Fitting an antibody to a helix-turn-helix protein

How do we get an antibody to grip a surface that is greasy in one place, charged in the next, and edged with backbone that needs hydrogen-bond partners? That is the problem posed by our target, a helix-turn-helix domain-containing protein from the Terrabacteria group.

Here is the target: MTQAPSSSEELLQVLNALASPHRLRIIAALAGSRVYVSQLARQLQMNRPLLYMHLQRLEAAGLVTGTLETTRDGSSVKYFELVPFVLSLTPEAITEAMRSPQSEQVETGGAGTGGPQSGGSGEDKS

And here is our starting antibody Fv: VH: QVQLVQSGAEVKKPGASVKVSCKASGYTFTDAVIHWVRQAPGQGLEWMGRIDPDNGFKKYAPRLQDRVTMTRDTSTSTVYMELSSLRSEDTAVYYCARYDLGEIFDYWGQGTTVTVSS VL: DVVMTQSPLSLPVTLGQPASISCKSSQSLVLTSGSSSLHWFQQRPGQSPRRLIYKVSNRSSGVPDRFSGSGSGTDFTLKISRVEAEDVGVYYCMQDRRGPATFGQGTRLEIK

A model of the two together, with the target as the first chain:
Amino acid sequence: MTQAPSSSEELLQVLNALASPHRLRIIAALAGSRVYVSQLARQLQMNRPLLYMHLQRLEAAGLVTGTLETTRDGSSVKYFELVPFVLSLTPEAITEAMRSPQSEQVETGGAGTGGPQSGGSGEDKS
Amino acid sequence: QVQLVQSGAEVKKPGASVKVSCKASGYTFTDAVIHWVRQAPGQGLEWMGRIDPDNGFKKYAPRLQDRVTMTRDTSTSTVYMELSSLRSEDTAVYYCARYDLGEIFDYWGQGTTVTVSS
Amino acid sequence: DVVMTQSPLSLPVTLGQPASISCKSSQSLVLTSGSSSLHWFQQRPGQSPRRLIYKVSNRSSGVPDRFSGSGSGTDFTLKISRVEAEDVGVYYCMQDRRGPATFGQGTRLEIK
């Protein structure tokens, strides 16, 4: 089933999640199969705190999902996989997203205080 | 020791609005998404929507999107759910629940009973 | 919306006996891993729901190993190998593969 954003809030969340070279590389790394966090970190040459921050943003936007797994030796590991998606970004899709009442009201208070993504500096946080 | 503590019970008349709070503690507030789920008396669970406290982005259930508003206050680690134009069918227990990196609804609030009656 | 259908809706069980709850979805919940985005919640009388099992078969912390989940795609099962008095309550399956998230109707487990 194809999933399209139904409001400007949903569209912005997806676009914000995709607006990072780090996050695009993560999506590409997950394209074939699930990948353990340790392997993702090695493949992408990304420290774990930075990787987790990016995974959080992708997961909050519904683009990836993580699973906590207990290994044979009793330790816990986490892997991630894509949530299959298709994004058709057209003027028509944008126009439709802006017709929802929620689409006209973007919450600004928290974005100014918590968003490491504003301006390119957010991608470098670890 | 993650906790989600909700505001107290509310009694409202049809046509009014109600605003329920959910205060989070025991974790970094902006690291997890908060969902709202309600349960009418004798009924099952209905998903209402979610808010990402990091950036304020929301997604609402289509059936409620014209009447529900979710907000957050990062300074108090609190999310709010407001439901307007209340009807008797909105009588329910309202829960907030946390979603954190692959941990769907691992913690729930205690619930807030909202009764809509004339 | 994805419709989640549970059966039975009422499940009287004798203490110490097994119990089995079925959940079927109107659309596939399969993820790229082959697992499915299907979760189970328990609601004891007078309490909030609690997560029991997530992504089909992963038990939440503190959940006894007498609870197990299985299935894939559209057909899922929650099993309790030996029902105890504390297991009384309503059990819900839920999917979050496709928006909006939807729950089954609930299965009320009672001791007879």

Numbering runs sequentially along each chain. I'll call antibody residues heavy or light, and any residue without that label is the target's. Nothing here is measured in a lab: every structure and every effect on binding is a computed prediction.

In the starting model, the heavy chain lies mostly against the target's helices, while the light chain meets the strands around T65 and E81. Each design makes one mutation in the best design so far and is compared with it.

1. We begin in CDR-H3 with heavy L101V. The leucine nestles among Y52, L55, Q56 and F80, and its backbone hydrogen-bonds to E59 and K78. The mutation is expected to weaken binding, so we keep leucine. The variant has no reliable placement to inspect, but valine is shorter and branches nearer the backbone, so it probably fills this largely hydrophobic pocket less well.

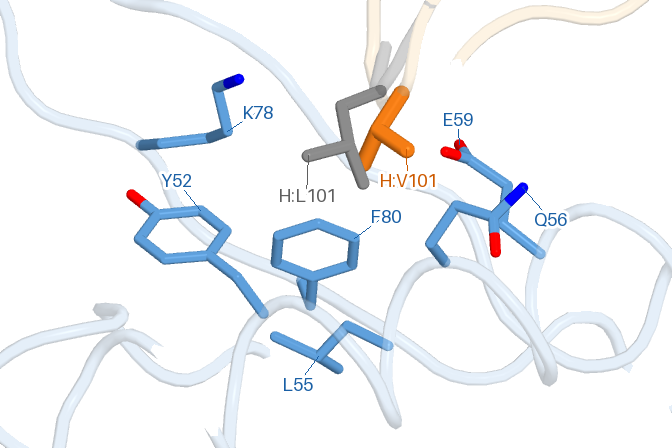
Heavy L101V, with the old side chain in gray, the new one in orange, and target Y52, L55, Q56 and F80 in blue. In every panel, a dashed line is a polar contact in that particular model; only those that persist from model to model count as bonds in the text.

2. Now take light R97V, in CDR-L3, where the arginine rests against P84. Carrying this mutation, the antibody is predicted to be a far stronger binder, and we carry it forward. The valine only grazes M1, T2 and V83, but the antibody resettles. Heavy L101 now packs against E59, light L31 reaches V83, and light T32 pairs backbone to backbone with L82, while light T32 and light S33 give up their backbone bonds to E81. The benefit may come from that rearrangement more than from valine's own contacts.

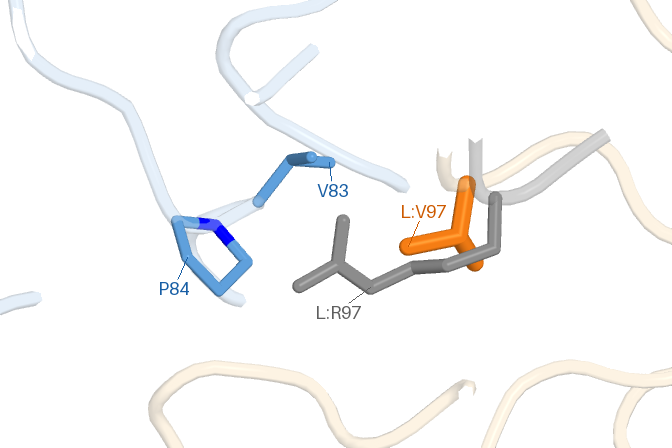
Light R97V beside target V83 and P84.

3. Heavy G102R puts a positive side chain on a CDR-H3 glycine whose backbone hydrogen-bonds to E59. We evaluate its effect on binding, and the computed call is strongly unfavorable. Glycine stays. No dependable pose emerges, so I can only suggest that the loop lacks room for arginine, however attractive the nearby acid.

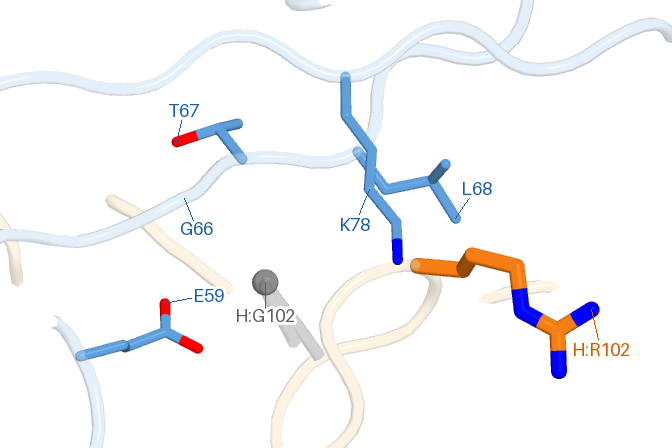
Heavy G102R laid onto the earlier design's pose, near target E59, L68 and K78.

4. Heavy G102K replaces that same E59-bonded glycine with lysine, a slimmer cation. Taken on its own, it appears in the model to disfavor binding greatly, and we leave it behind. The lysine lies against L68, but the bond to E59 disappears. As the antibody moves, heavy L101 loses L55 and its bond to K78, and heavy E103 loses L68. A new salt bridge from heavy R72 to E107 apparently cannot make up for the disturbed loop.

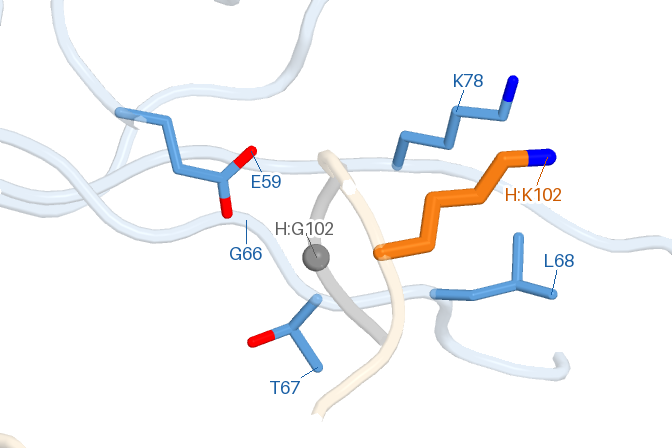
Heavy G102K with target E59, G66, T67, L68 and K78.

5. In CDR-H2, heavy G56L replaces a glycine that just brushes E9. If we introduce it, the predicted verdict for binding is impairment, so we keep glycine. Leucine does no more than brush E9 either, and in the shifted pose heavy F57 loses E9 and heavy Y60 loses Q102. The added side chain seems to unsettle its neighbors without earning anything itself.

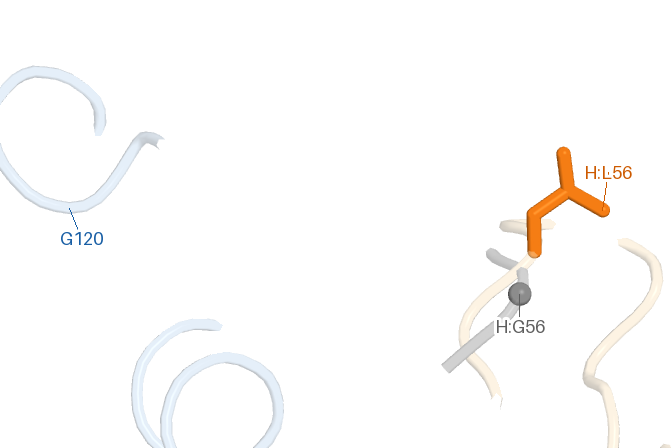
Heavy G56L shown with target G120.

6. Light G99R changes a CDR-L3 glycine that makes glancing contact with Q3. We log its predicted affinity as much worsened, and set it aside. The model cannot place this variant with confidence, so contacts offer no explanation. Crowding or backbone strain is plausible, since glycine adopts conformations that other residues find costly.

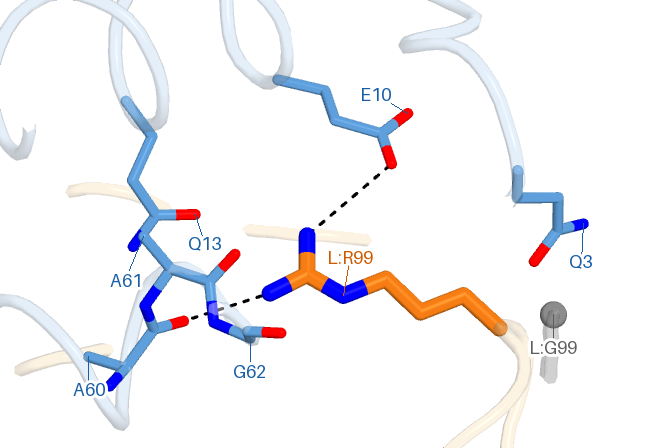
Light G99R among target Q3, E10, Q13 and A60.

7. Light L31I swaps isomers in CDR-L1, where the leucine lies across T65, E81 and V83. The mutation is expected to weaken binding sharply, and leucine stays. Isoleucine keeps only T65. The pose moves, light T32 loses its backbone pairing with L82, and light S33 stops packing against E81. Both side chains are similarly greasy, so shape is probably what holds this loop against the strand.

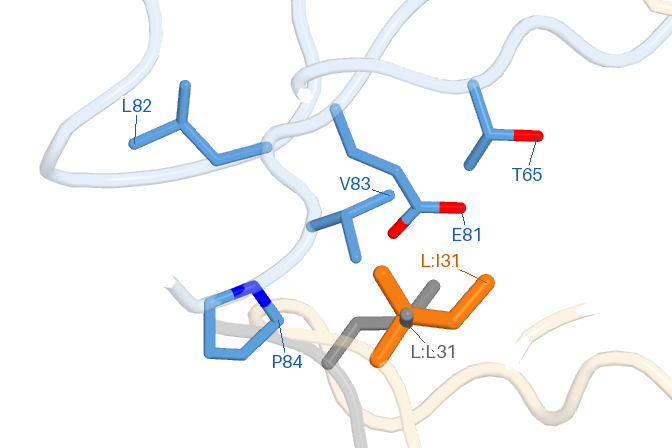
Light L31I with target T65, E81, L82 and V83.

8. Next is light K55S, in CDR-L2. The lysine packs against T65 and T67 and hydrogen-bonds to T65 and the backbone of G66. Carrying serine, the antibody is predicted to be a far weaker binder than the best design so far, so we retain lysine. In the altered pose, serine touches and hydrogen-bonds to T67 but misses T65 and G66. Spanning this stretch of strand likely takes lysine's reach and its ammonium group.

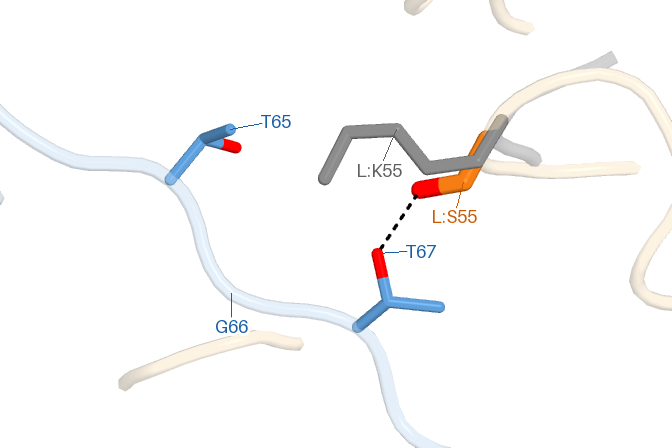
Light K55S alongside target T65, G66 and T67.

9. Back in CDR-H3, heavy Y99E replaces a tyrosine that leans on E59. When we evaluate this for binding, the computed call is strongly unfavorable, and tyrosine stays. We get no trustworthy pose, but the chemistry suggests a reason: we remove an aromatic packing surface and put a negative charge beside the target's own.

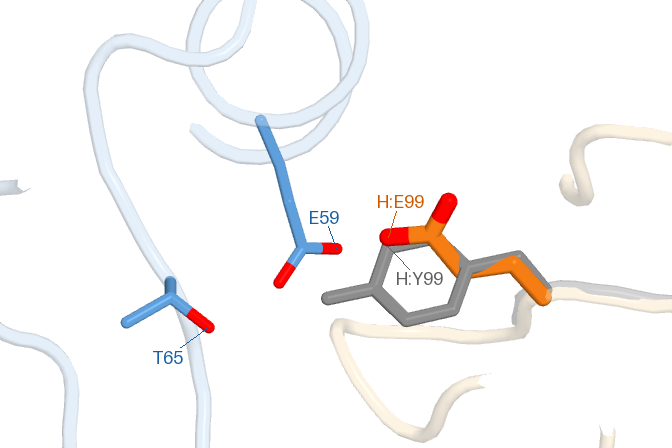
Heavy Y99E laid onto the earlier design's pose, near target E59 and T65.

10. Heavy G56T returns to the CDR-H2 glycine that skims E9, this time with a small polar residue. On its own, it appears to disfavor predicted binding severely, so we drop it. The model settles on no convincing arrangement. With both leucine and threonine faring poorly, I suspect the loop depends on glycine's backbone freedom, whatever the polarity of the replacement.

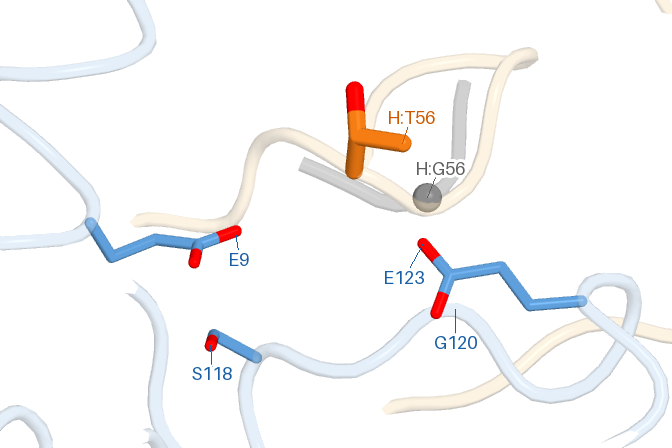
Heavy G56T laid onto the earlier design's pose, with target E9, S118, G120 and E123.

11. Consider light T32R, in CDR-L1. The threonine packs against L82 and pairs with its backbone, next door to acidic E81. If we introduce arginine, the predicted verdict for binding is severe impairment, and threonine stays. There is no secure pose to read, though a long side chain may be hard to accommodate where the backbones come so close.

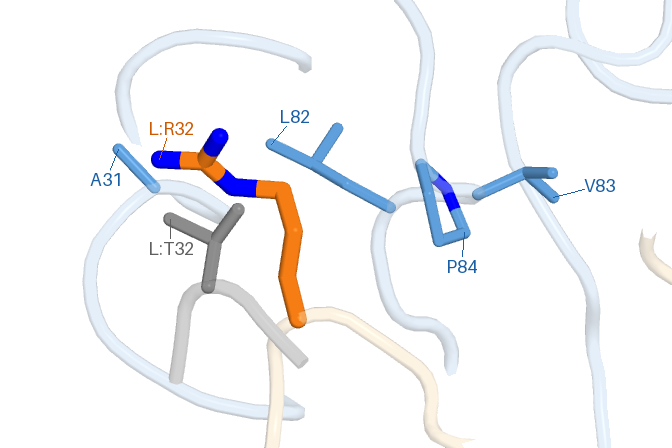
Light T32R near target A31, L82, V83 and P84.

12. Light T32Y puts an aromatic ring in place of that same threonine on L82. Its predicted affinity goes in the log as much worsened, so again we keep threonine. Tyrosine preserves the L82 contacts and adds A31. Meanwhile the antibody shifts, heavy Y99 gains a hydrogen bond to T65, and heavy L101 trades packing against E59 for a backbone bond to it. These contacts don't explain the loss, though bulk may be forcing a poorer overall fit.

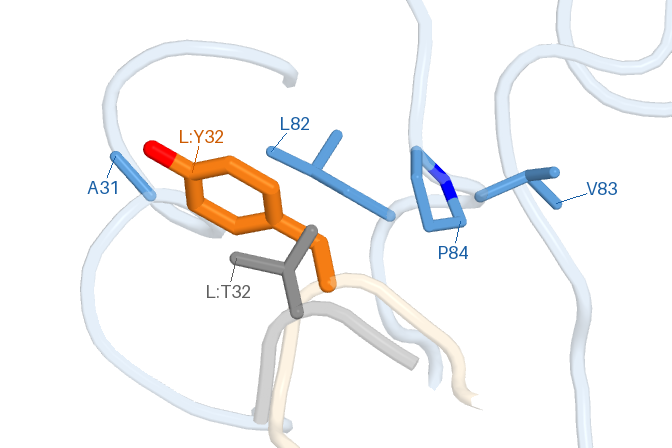
Light T32Y with target A31, L82, V83 and P84.

13. Heavy D100A removes a charge from CDR-H3, at an aspartate with no lasting target contact. The mutation is expected to improve binding, and it joins light R97V in the best design so far. The pose adjusts, and alanine makes only faint contact with E59. My inference is that removing a carboxylate eases repulsion as the loop approaches that glutamate.

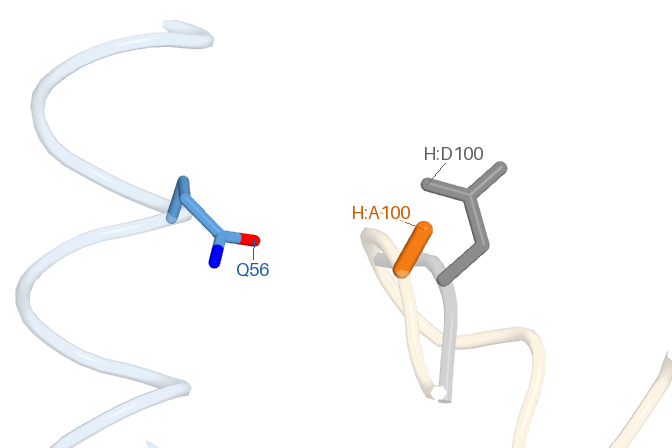
Heavy D100A shown with target Q56.

14. Light S35K replaces a CDR-L1 serine that hydrogen-bonds to E81. Carrying lysine, the antibody is predicted to be a weaker binder, so serine stays. In the shifted model, the bond to E81 is gone and the lysine sits close to the target's R34. What might have been a salt bridge seems to become a repulsion between positive charges.

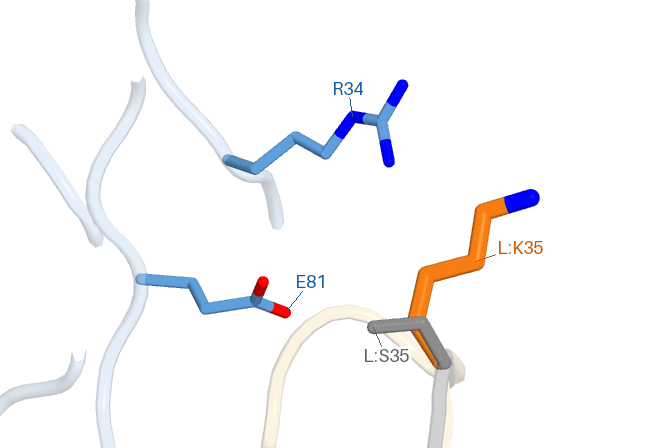
Light S35K with target R34 and E81.

15. Heavy L101W enlarges the leucine that sits among Y52, L55, Q56 and F80 and bonds through its backbone to K78. We evaluate binding, and the computed call is strongly unfavorable. We keep leucine. Tryptophan holds Y52, Q56 and K78 and adds a backbone bond to E59, but loses L55 and F80. The displaced antibody gains a salt bridge from heavy D52 to R57, while heavy R50 loses Q13, heavy E103 loses L68 and light L31 loses T65. Together with valine, this suggests a pocket sized for leucine.

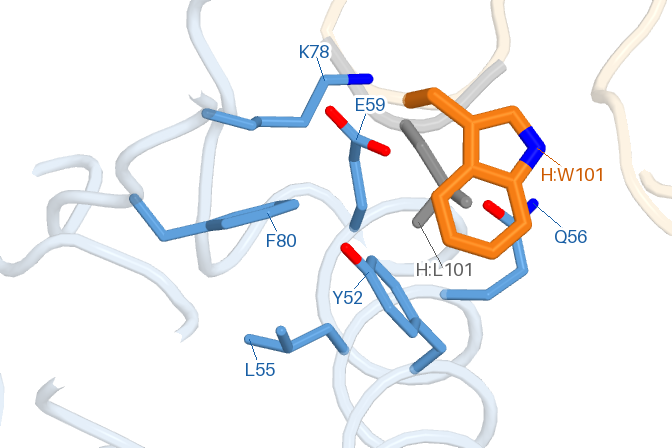
Heavy L101W among target Y52, L55, Q56 and F80.

16. Light T32W brings tryptophan to the threonine position that packs and pairs with L82. Taken alone, it appears in the model to disfavor binding greatly, and we pass it over. The residue keeps the L82 contacts and reaches A31 and P84, but the pose changes: heavy F57 loses L12, heavy Y60 loses Q102, and light Y54 stops packing against L68. Extra bulk here seems to cost contacts across the interface.

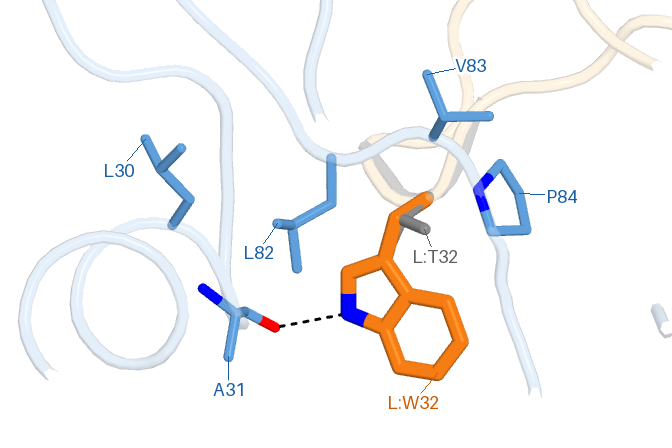
Light T32W near target L30, A31, L82 and P84.

17. Light T32A trims that threonine against L82 down to a methyl group. If we introduce it, the predicted verdict for binding is essentially no change, and the best design so far keeps threonine. Alanine retains both the packing and the backbone bond with L82, although the pose shifts and light R98 loses its bond to M1. So threonine's hydroxyl looks dispensable, and small size is probably what counts.

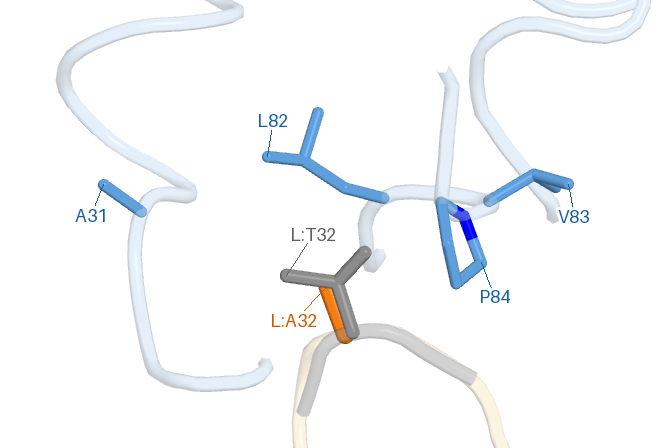
Light T32A with target A31, L82, V83 and P84.

Our best design overall combines light R97V with heavy D100A: VH: QVQLVQSGAEVKKPGASVKVSCKASGYTFTDAVIHWVRQAPGQGLEWMGRIDPDNGFKKYAPRLQDRVTMTRDTSTSTVYMELSSLRSEDTAVYYCARYALGEIFDYWGQGTTVTVSS VL: DVVMTQSPLSLPVTLGQPASISCKSSQSLVLTSGSSSLHWFQQRPGQSPRRLIYKVSNRSSGVPDRFSGSGSGTDFTLKISRVEAEDVGVYYCMQDVRGPATFGQGTRLEIK

It is predicted to bind far better than the start, with moderate confidence in the modelled interface. That model also lays the target's glycine-rich tail against the antibody, including P116 against heavy H35 and light D96. Such tails tend to be flexible, so I would treat those contacts cautiously.

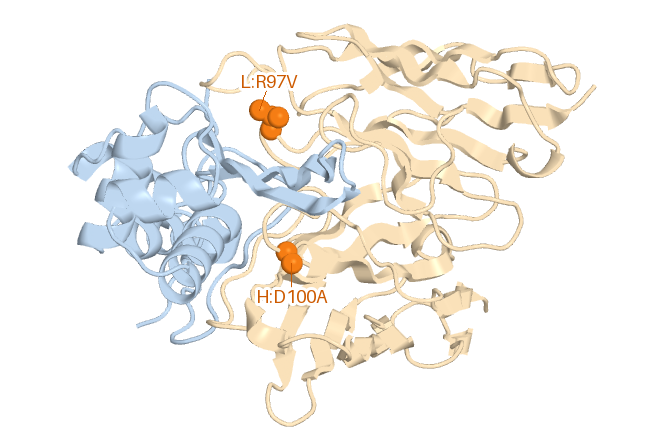
The whole final complex, with the target in pale blue, the antibody in pale orange, and the side chains from light R97V and heavy D100A as orange spheres.

So what does this target want? On the heavy side, the predictions favor a leucine at heavy 101 for the pocket of Y52, L55, Q56 and F80, with tyrosine at heavy 99 and glycine at heavy 102 meeting E59. Along the strands, they favor a long hydrogen-bond donor, lysine, at light 55, leucine's particular shape at light 31, a small residue at light 32 to pair with the backbone of L82, and serine at light 35 to bond with E81. At the margins, they prefer compact, uncharged side chains: valine at light 97 and alanine at heavy 100.

The same predictions steer us away from acids near E59, a positive charge near R34, and large side chains at light 32 or aromatic bulk at heavy 101. They also favor leaving the glycines at heavy 56, heavy 102 and light 99 alone, since a residue that hardly contacts the target may still let its neighbors sit where they need to.